# Substitution effects in a designed minibinder against the flagellar FliJ protein

Target, flagellar FliJ protein: MPPFRFRLATLLRLRELARDERRAELAQAYRAKDLLEEQERAIEQHLASLREAARRACAPGEIDVDRLMEARRFETVLLAQQQDIRQKQQMIDAEVERRRLALVEANREVQVLENLRRRQYERHRAEENRREIKQLDEIAQQRAVGETRP

Starting minibinder, the first parent sequence: SKDELLESFKELAPIIMNFPRGLSDDEDVDRLDELLDKFDDPIIDFLVEAIEKGKSPKEILEAFIKFVQ

Modelled complex:
């Protein structure tokens, strides 16, 4: 009996390559997401420092108008940057979800073919076993007939 | 018959091209296994090669009709 050959092996390889490509694309989107999160943390830390500086400029007994105005101007710049980053985060979150769903679909296609390969392999193994048993029975029957020849 | 074989091919080719969702993955595997049993290896190899080359469903069907004539 010939060895097992999966009839859709080439198709399975093509679907595996597509899944691997979708996985790489998703990883790229996650790297962009991570970069944006780092940038937002940096802005949040900068805003916290700036607000502390503004509090010190308004300390009891003495208001430093020049420092307060400078802190407020820089705060306006940082808030604009923060809004820009948050818009980009919304865009990348949507892209991550799109690429995640694409990977799920590509992986399903691979799983269907892998399940099919397993079923066909099990069927092939069962047929090999049946042929081996039949061959052994034929040998035993031939030996019994030869020993009982009239 | 040739008519039954053609109708089975019209079902098989879109399944392996697009993997449309059935009721469950097990049912999709069962149906695919059943359809594949109707065709000899050269026909399956032809179909897979056509998919690899990016042939359209129409191109594949037309080539199959010529093959079985």
């Amino acid at each position: 009996m010939p060895p097992f050959r999966f009839r859709l092996a080439t198709l399975l390889r093509l679907r595996e390559l597509a899944r691997d490509e979708r996985r790489a694309e998703l990883a790229q989107a996650y790297r962009a997401k991570d970069l944006l999160e780092e940038q937002e943390r940096a802005i949040e830390q900068h805003l916290a420092s700036l607000r502390e500086a503004a509090r010190r400029a308004c300390a009891p007994g003495e208001i430093d108008v020049d420092r307060l105005m400078e802190a407020r101007r820089f705060e306006t710049v940082l808030l604009a940057q923060q809004q820009d980053i948050r818009q980009k985060q919304q865009m990348i979150d949507a892209e991550v979800e799109r690429r995640r769903l694409a990977l799920v679909e590509a992986n399903r296609e691979v799983q269907v073919l892998e399940n099919l390969r397993r079923r066909q392999y099990e069927r092939h193994r069962a047929e090999e076993n049946r042929r081996e048993i039949k061959q052994l029975d034929e040998i035993a029957q031939q030996r019994a007939v030869g020993e009982t020849r009239p | 018959s040739k008519d039954e074989l053609l109708e089975s091919f019209k079902e098989l080719a879109p399944i392996i091209m697009n993997f449309p969702r059935g009721l469950s993955d097990d049912e999709d595997v069962d149906r695919l296994d059943e359809l594949l049993d109707k065709f000899d290896d050269p026909i399956i190899d032809f179909l897979v090669e056509a998919i690899e080359k990016g042939k359209s469903p129409k191109e594949i069907l037309e080539a199959f009709i010529k093959f079985v004539q």

All structures and binding outcomes below were computed, not measured, so experiments might show something different.

## Binder helix 2, the F19 loop and V48

The first mutant carried V29Y + D45S. In the parent sequence, V29 on binder helix 2 lay against target N115, L116 and R119, while D45 on helix 3 formed a salt bridge with target R5. For the binder carrying V29Y + D45S, the association with the target was predicted to be on par with the parent sequence, which was kept. Y29 now rested on target V112 and R119, and S45 made only a slight contact with target T10. Apparently neither the valine nor the D45 salt bridge was indispensable, although one substitution could have masked the other.

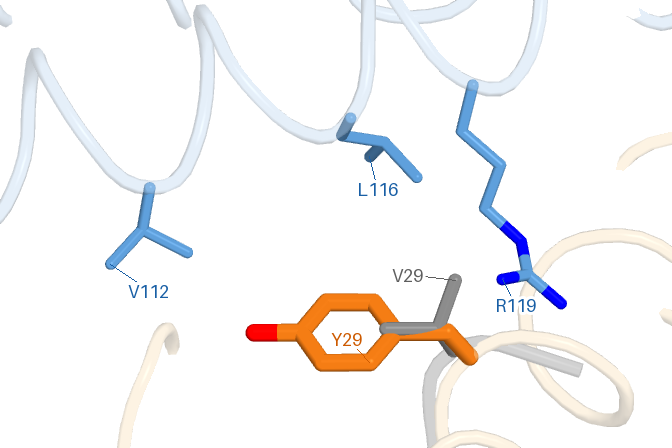
V29Y near target V112, L116 and R119, with the old side chain in gray, the new one in orange and the target's residues in blue. The close-ups each come from a single predicted structure, whose polar contacts are dashed; the text counts only contacts that most of the models share.

The next mutant was F19W + L32V. F19, in the loop after binder helix 1, sat against target L11, R15, E109, V112 and L113, and its backbone hydrogen-bonded to target R108. L32 on helix 2 covered target L116. Variant F19W + L32V behaved in the model as a severely compromised binder, and neither change was kept. W19 retained most of its neighbours but lost R15, and its side chain hydrogen-bonded to the backbone of target E109. V32 only grazed L116. Tryptophan's greater bulk and valine's shorter side chain are both plausible causes, which this pairing cannot separate.

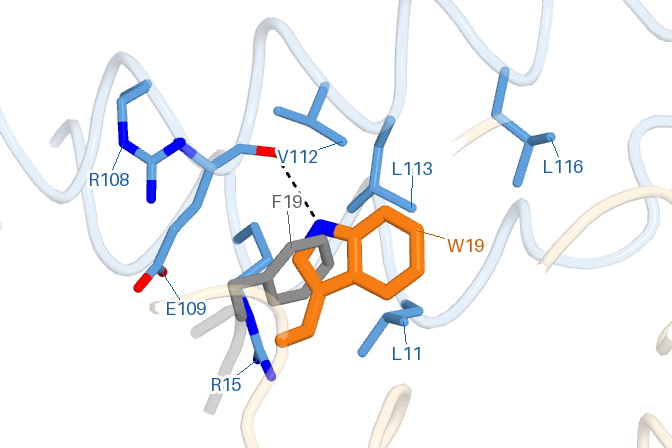
F19W beside target L11, R15, R108, E109, V112, L113 and L116.

D26S + V48M followed. D26 on binder helix 2 formed a salt bridge with target R119, and V48 on helix 3 contacted target T10 and L11. The D26S + V48M variant was predicted to bind the target about as well as the parent sequence, which stayed in place. S26 kept only a faint contact with R119, while M48 held T10 and L11 and also reached target L8. Methionine is hydrophobic like valine, which probably explains why it was accommodated; the D26 salt bridge seemed dispensable in this combination.

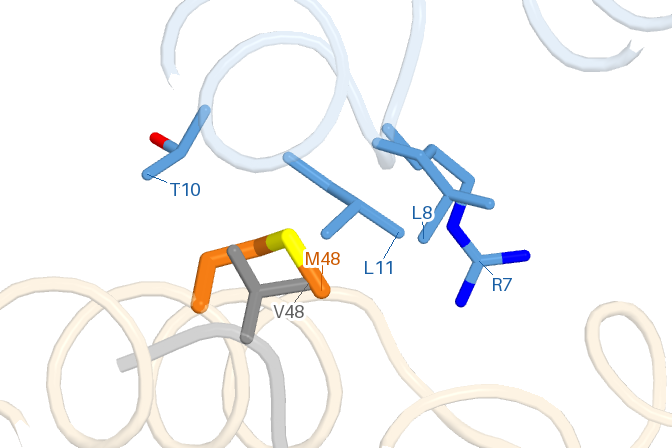
V48M near target R7, L8, T10 and L11.

## Binder L36, I44 and L32

L36A + I44V shortened two hydrophobic side chains. L36, on binder helix 2, touched target L8 and L116 and hydrogen-bonded to target R7 through its backbone. I44, on helix 3, lay against target R7. For the binder carrying L36A + I44V, the association with the target was predicted to be strongly disfavored relative to the parent sequence, which was retained. Neither new residue could be placed reliably, so no new contacts can be described. Loss of hydrophobic bulk is a reasonable suspicion, but the two positions were not tested apart.

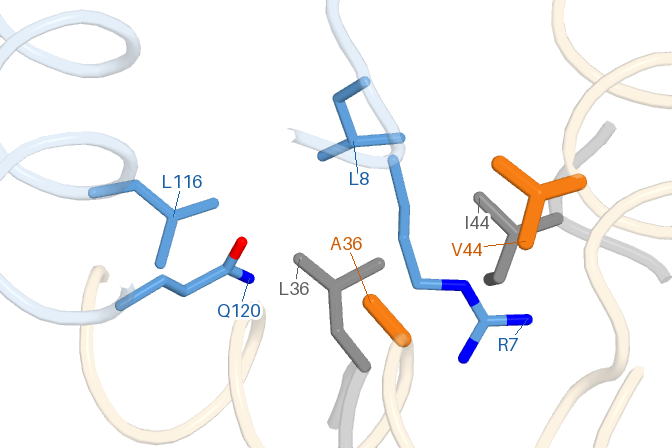
L36A and I44V near target R7, L8, L116 and Q120.

The L32S + D45E mutant replaced the leucine facing target L116 and lengthened the acid paired with target R5. Variant L32S + D45E behaved in prediction as a compromised binder, plainly though not drastically so, and was set aside. S32 made little contact with L116, and E45 had no lasting contact with the target. Since D45S had been tolerated alongside V29Y, the loss of R5 alone is an unlikely explanation. Placing a small polar serine against a leucine is the likelier one, though not proven.

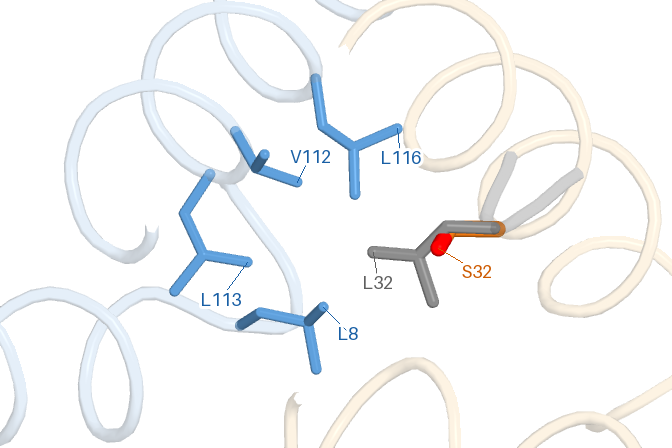
L32S near target L8, V112, L113 and L116.

## The F19 loop, binder M17 and I44

F19Y + I51L returned to the loop phenylalanine, with its contacts to target L11, R15, E109, V112 and L113 and its backbone bond to R108. I51, on binder helix 3, made only marginal contact with target L11 and R15. The F19Y + I51L variant was predicted to bind the target far worse, and the parent sequence was unchanged. Y19 lost all steady contact with the target, while L51 still brushed L11. Tyrosine's added hydroxyl may be poorly suited to this largely hydrophobic site, but the companion change leaves some doubt.

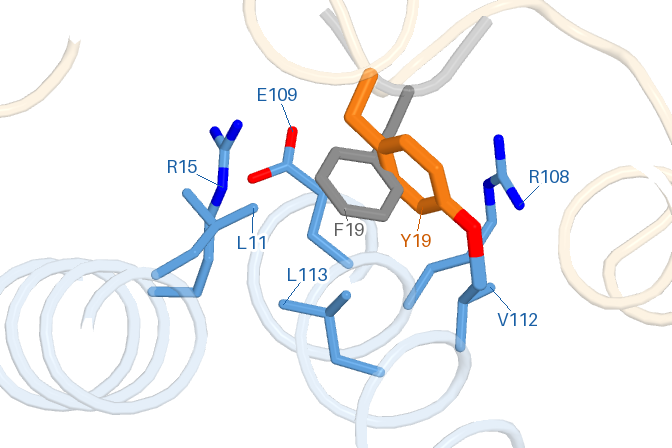
F19Y near target L11, R15, R108, E109, V112 and L113.

In M17Q + I44W, the first substitution fell at the end of binder helix 1, where M17 hydrogen-bonded to target R15 through its backbone. The second replaced I44, which lay against target R7. For the binder carrying M17Q + I44W, the association with the target was predicted to be heavily disfavored relative to the parent sequence, so neither was adopted. Both new residues lacked a dependable modelled position. The contacts therefore do not explain the drop, though tryptophan's size is one possible cause.

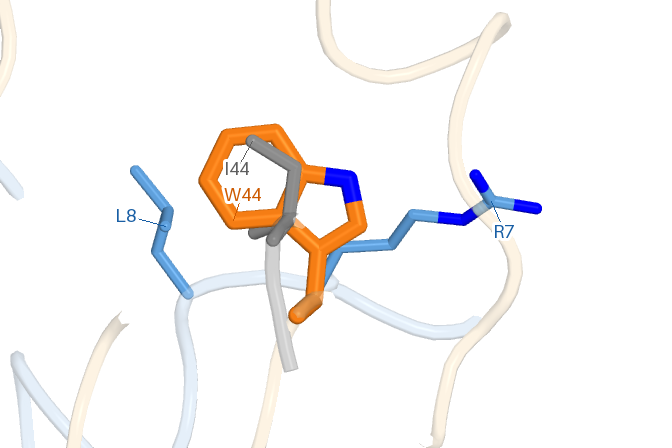
I44W near target R7 and L8.

## Binder positions 25, 28, 39 and 52

D28E + E52V changed two acidic residues. D28, on binder helix 2, had no steady contact with the target, and E52, on helix 3, lay against target L14. Variant D28E + E52V behaved in the model as an improved binder, and both substitutions were carried into a new parent sequence. E28 lightly touched target V112, and V52 made light contacts with target T10 and L14. Elsewhere, binder D33 gained a salt bridge with target R119. Replacing a charged side chain with a hydrophobic one beside L14 probably helped, but the share owed to each substitution is unknown.

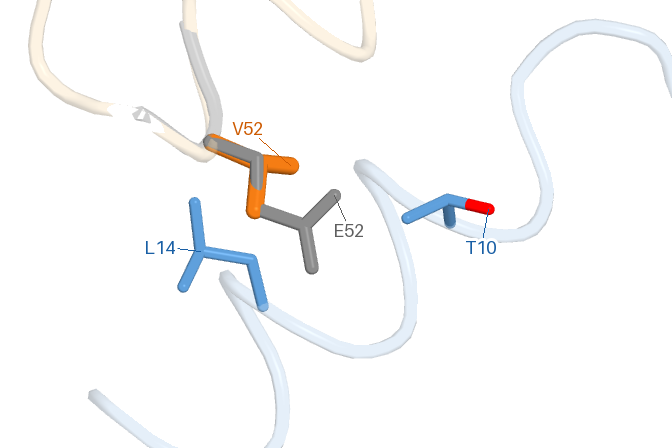
E52V near target T10 and L14.

D25P + F39L was built on that parent sequence. D25, at the start of binder helix 2, contacted target R108 and V112, while F39, in the loop after that helix, hydrogen-bonded to target R7 through its backbone. The D25P + F39L variant was predicted to bind the target about as well, and the parent sequence stood. P25 kept R108 but lost V112, and L39 preserved the backbone bond to R7. That bond does not depend directly on the side chain, which may be why leucine could stand in for phenylalanine.

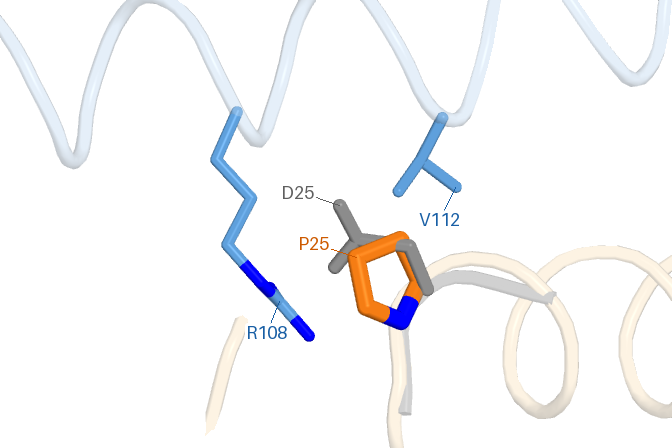
D25P near target R108 and V112.

## Binder I15 and the target R7 and R123 contacts

The I15M + D40Q mutant altered two residues at the interface margin: I15 on binder helix 1, which lightly touched target R15, and D40 in the loop before helix 3, which did the same to target R7. For the binder carrying I15M + D40Q, the association with the target was predicted to be strongly disfavored relative to the parent sequence, and neither change was kept. M15 had no steady contact, while Q40 still skimmed R7. Neighbouring I16 lost its hold on target L11 and R15, but so it had in the V29Y + D45S mutant without a penalty. The contacts leave this result largely unexplained.

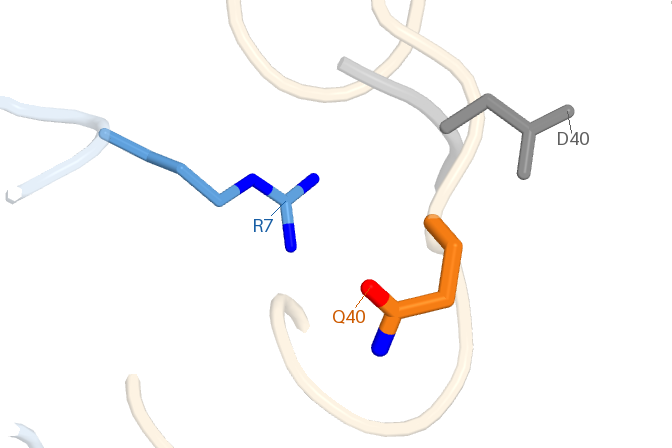
D40Q near target R7.

E28Q + D37K removed one negative charge from binder helix 2 and reversed another. E28 lightly touched target V112, and D37 made a similarly slight contact with target R7. Variant E28Q + D37K behaved in prediction as an improved binder and became the parent sequence. Q28 settled more firmly against V112, where an uncharged side chain plausibly suits a hydrophobic neighbour better. K37 came close to target R123, a pairing of like charges that would not normally help, so the contacts do not show what, if anything, D37K contributed.

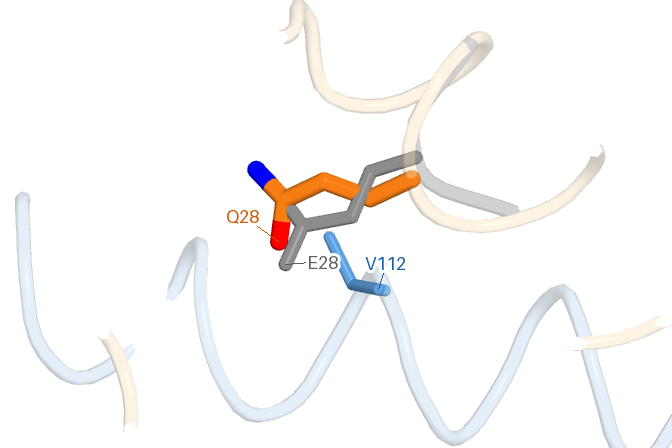
E28Q near target V112.

## The target L11 contact and the arginines at R5 and R7

I16L + R21K made two conservative replacements. I16, on binder helix 1, lay against target L11 and hydrogen-bonded to target R15 through its backbone; R21, in the following loop, had no steady contact with the target. The I16L + R21K variant was predicted to bind the target about as well as the parent sequence, which was retained. L16 kept both interactions and also reached target L8, while K21 remained free of the target. Similar size and hydrophobicity at 16, and unchanged charge at 21, fit this result.

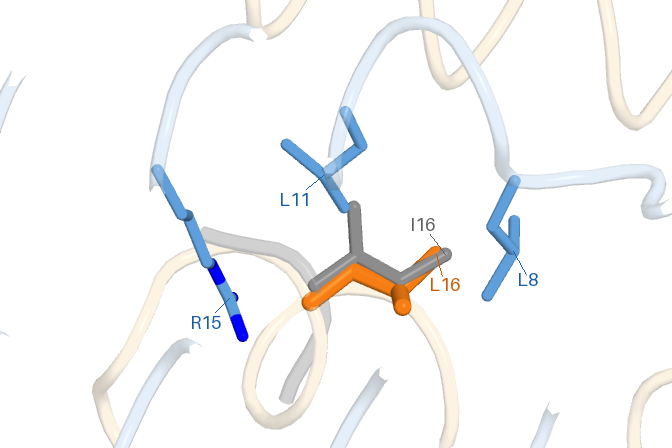
I16L near target L8, L11 and R15.

F39Q + D41W affected the residues facing target R7. F39 reached R7 through a backbone hydrogen bond, and D41, at the start of binder helix 3, formed salt bridges with target R5 and R7. For the binder carrying F39Q + D41W, the association with the target was predicted to be severely disfavored relative to the parent sequence, which did not change. Q39 lost its contact, and W41 lay against R7 without the salt bridges. Losing a negative charge between two arginines is a likely cause, although F39Q may have contributed.

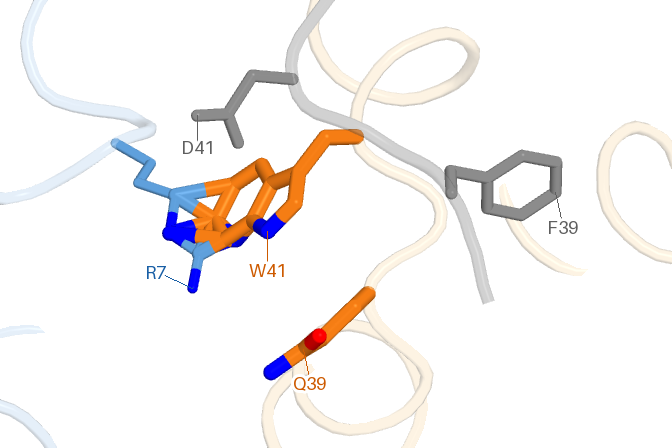
F39Q and D41W near target R7.

## Binder helix 2 and its helix 3 neighbours

L32I + L36N altered two leucines on binder helix 2. L32 covered target L116, while L36 touched target L8 and hydrogen-bonded to target R7 through its backbone. Variant L32I + L36N behaved in the model as a badly compromised binder and was not carried forward. I32 still covered L116. N36 kept the backbone bond and gained a hydrogen bond to target Q120, but lost L8. Trading a hydrophobic side chain for a polar one at 36 is the more visible change, though the pair was not separated.

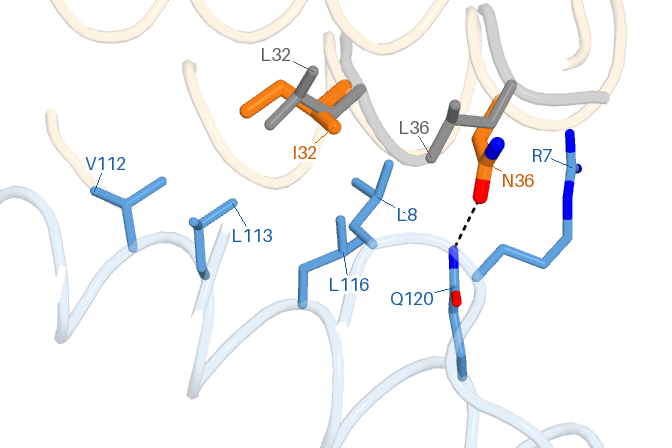
L32I and L36N near target R7, L8, V112, L113, L116 and Q120.

I44Q + D45Q placed two glutamines side by side on binder helix 3, replacing the isoleucine against target R7 and the aspartate paired with target R5. The I44Q + D45Q variant was predicted to bind the target far worse, and the parent sequence was kept. Neither glutamine had a trustworthy modelled position. Because D45S had earlier been tolerated, the loss of hydrophobic character at 44 is the stronger suspect, but this remains an inference.

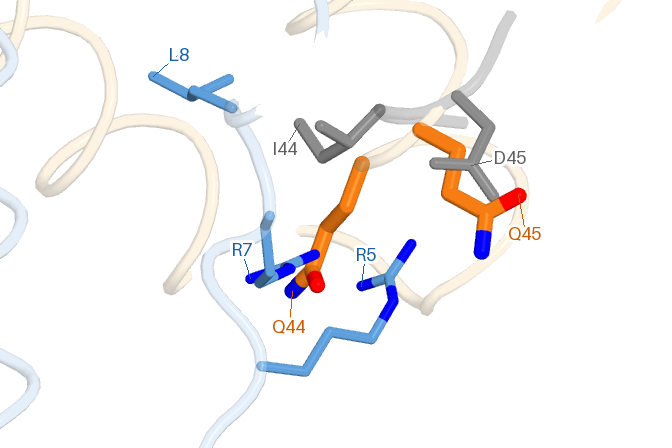
I44Q and D45Q near target R5, R7 and L8.

D33L + I51Y combined a charge removal on binder helix 2 with an enlargement on helix 3. D33 lay against target L116, formed salt bridges with target R119 and R123, and hydrogen-bonded to target Q120. I51 only lightly touched target L11. For the binder carrying D33L + I51Y, the association with the target was predicted to be strongly disfavored relative to the parent sequence, and neither substitution was adopted. L33 still touched L116, R119 and Q120, and Y51 gained contact with L11 and target L14. Since contact was not lost overall, the missing negative charge facing two arginines is the likeliest reason.

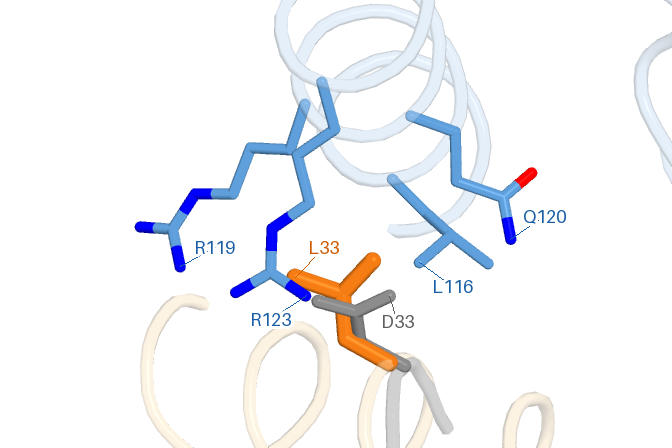
D33L near target L116, R119, Q120 and R123.

## The final sequence

The best predicted binder was the parent sequence carrying D28Q, D37K and E52V relative to the start, and it was predicted to bind better than the starting minibinder.

Final minibinder: SKDELLESFKELAPIIMNFPRGLSDDEQVDRLDELLKKFDDPIIDFLVEAIVKGKSPKEILEAFIKFVQ

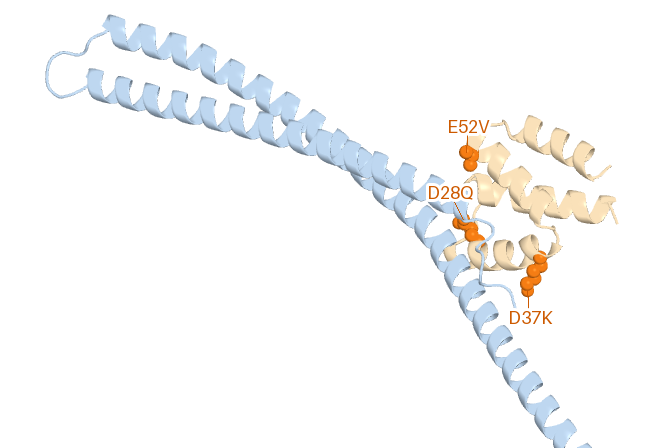
The whole final complex, with the target in pale blue, the binder in pale orange and the side chains that differ from the start as orange spheres.

## What this target wants from a binder

The predictions favor a hydrophobic core flanked by well-placed acids. At binder 32 and 36, leucine is the safest choice, facing target L116 and L8; every replacement tried there accompanied a loss, though always with a second substitution. Isoleucine at 44, against target R7, carries the same advice and the same doubt. Positions 16 and 48 were more forgiving, accepting leucine and methionine respectively.

F19 is best left alone, since tryptophan and tyrosine both coincided with large predicted losses. Its role is less certain in the final model, where it is not among the main contacts.

Negative charge appears most valuable at D33, facing target R119 and R123, and at D41, facing R5 and R7. Not every salt bridge mattered equally: D26S and D45S were each tolerated in combination. Beside target V112 and L14, the predictions favor less charge, with glutamine at 28 and valine at 52. Lysine at 37 was compatible with the best sequence, but its own benefit is unproven.

The main things to avoid are polar or shortened side chains in the leucine and isoleucine positions, and loss of the acids at 33 and 41.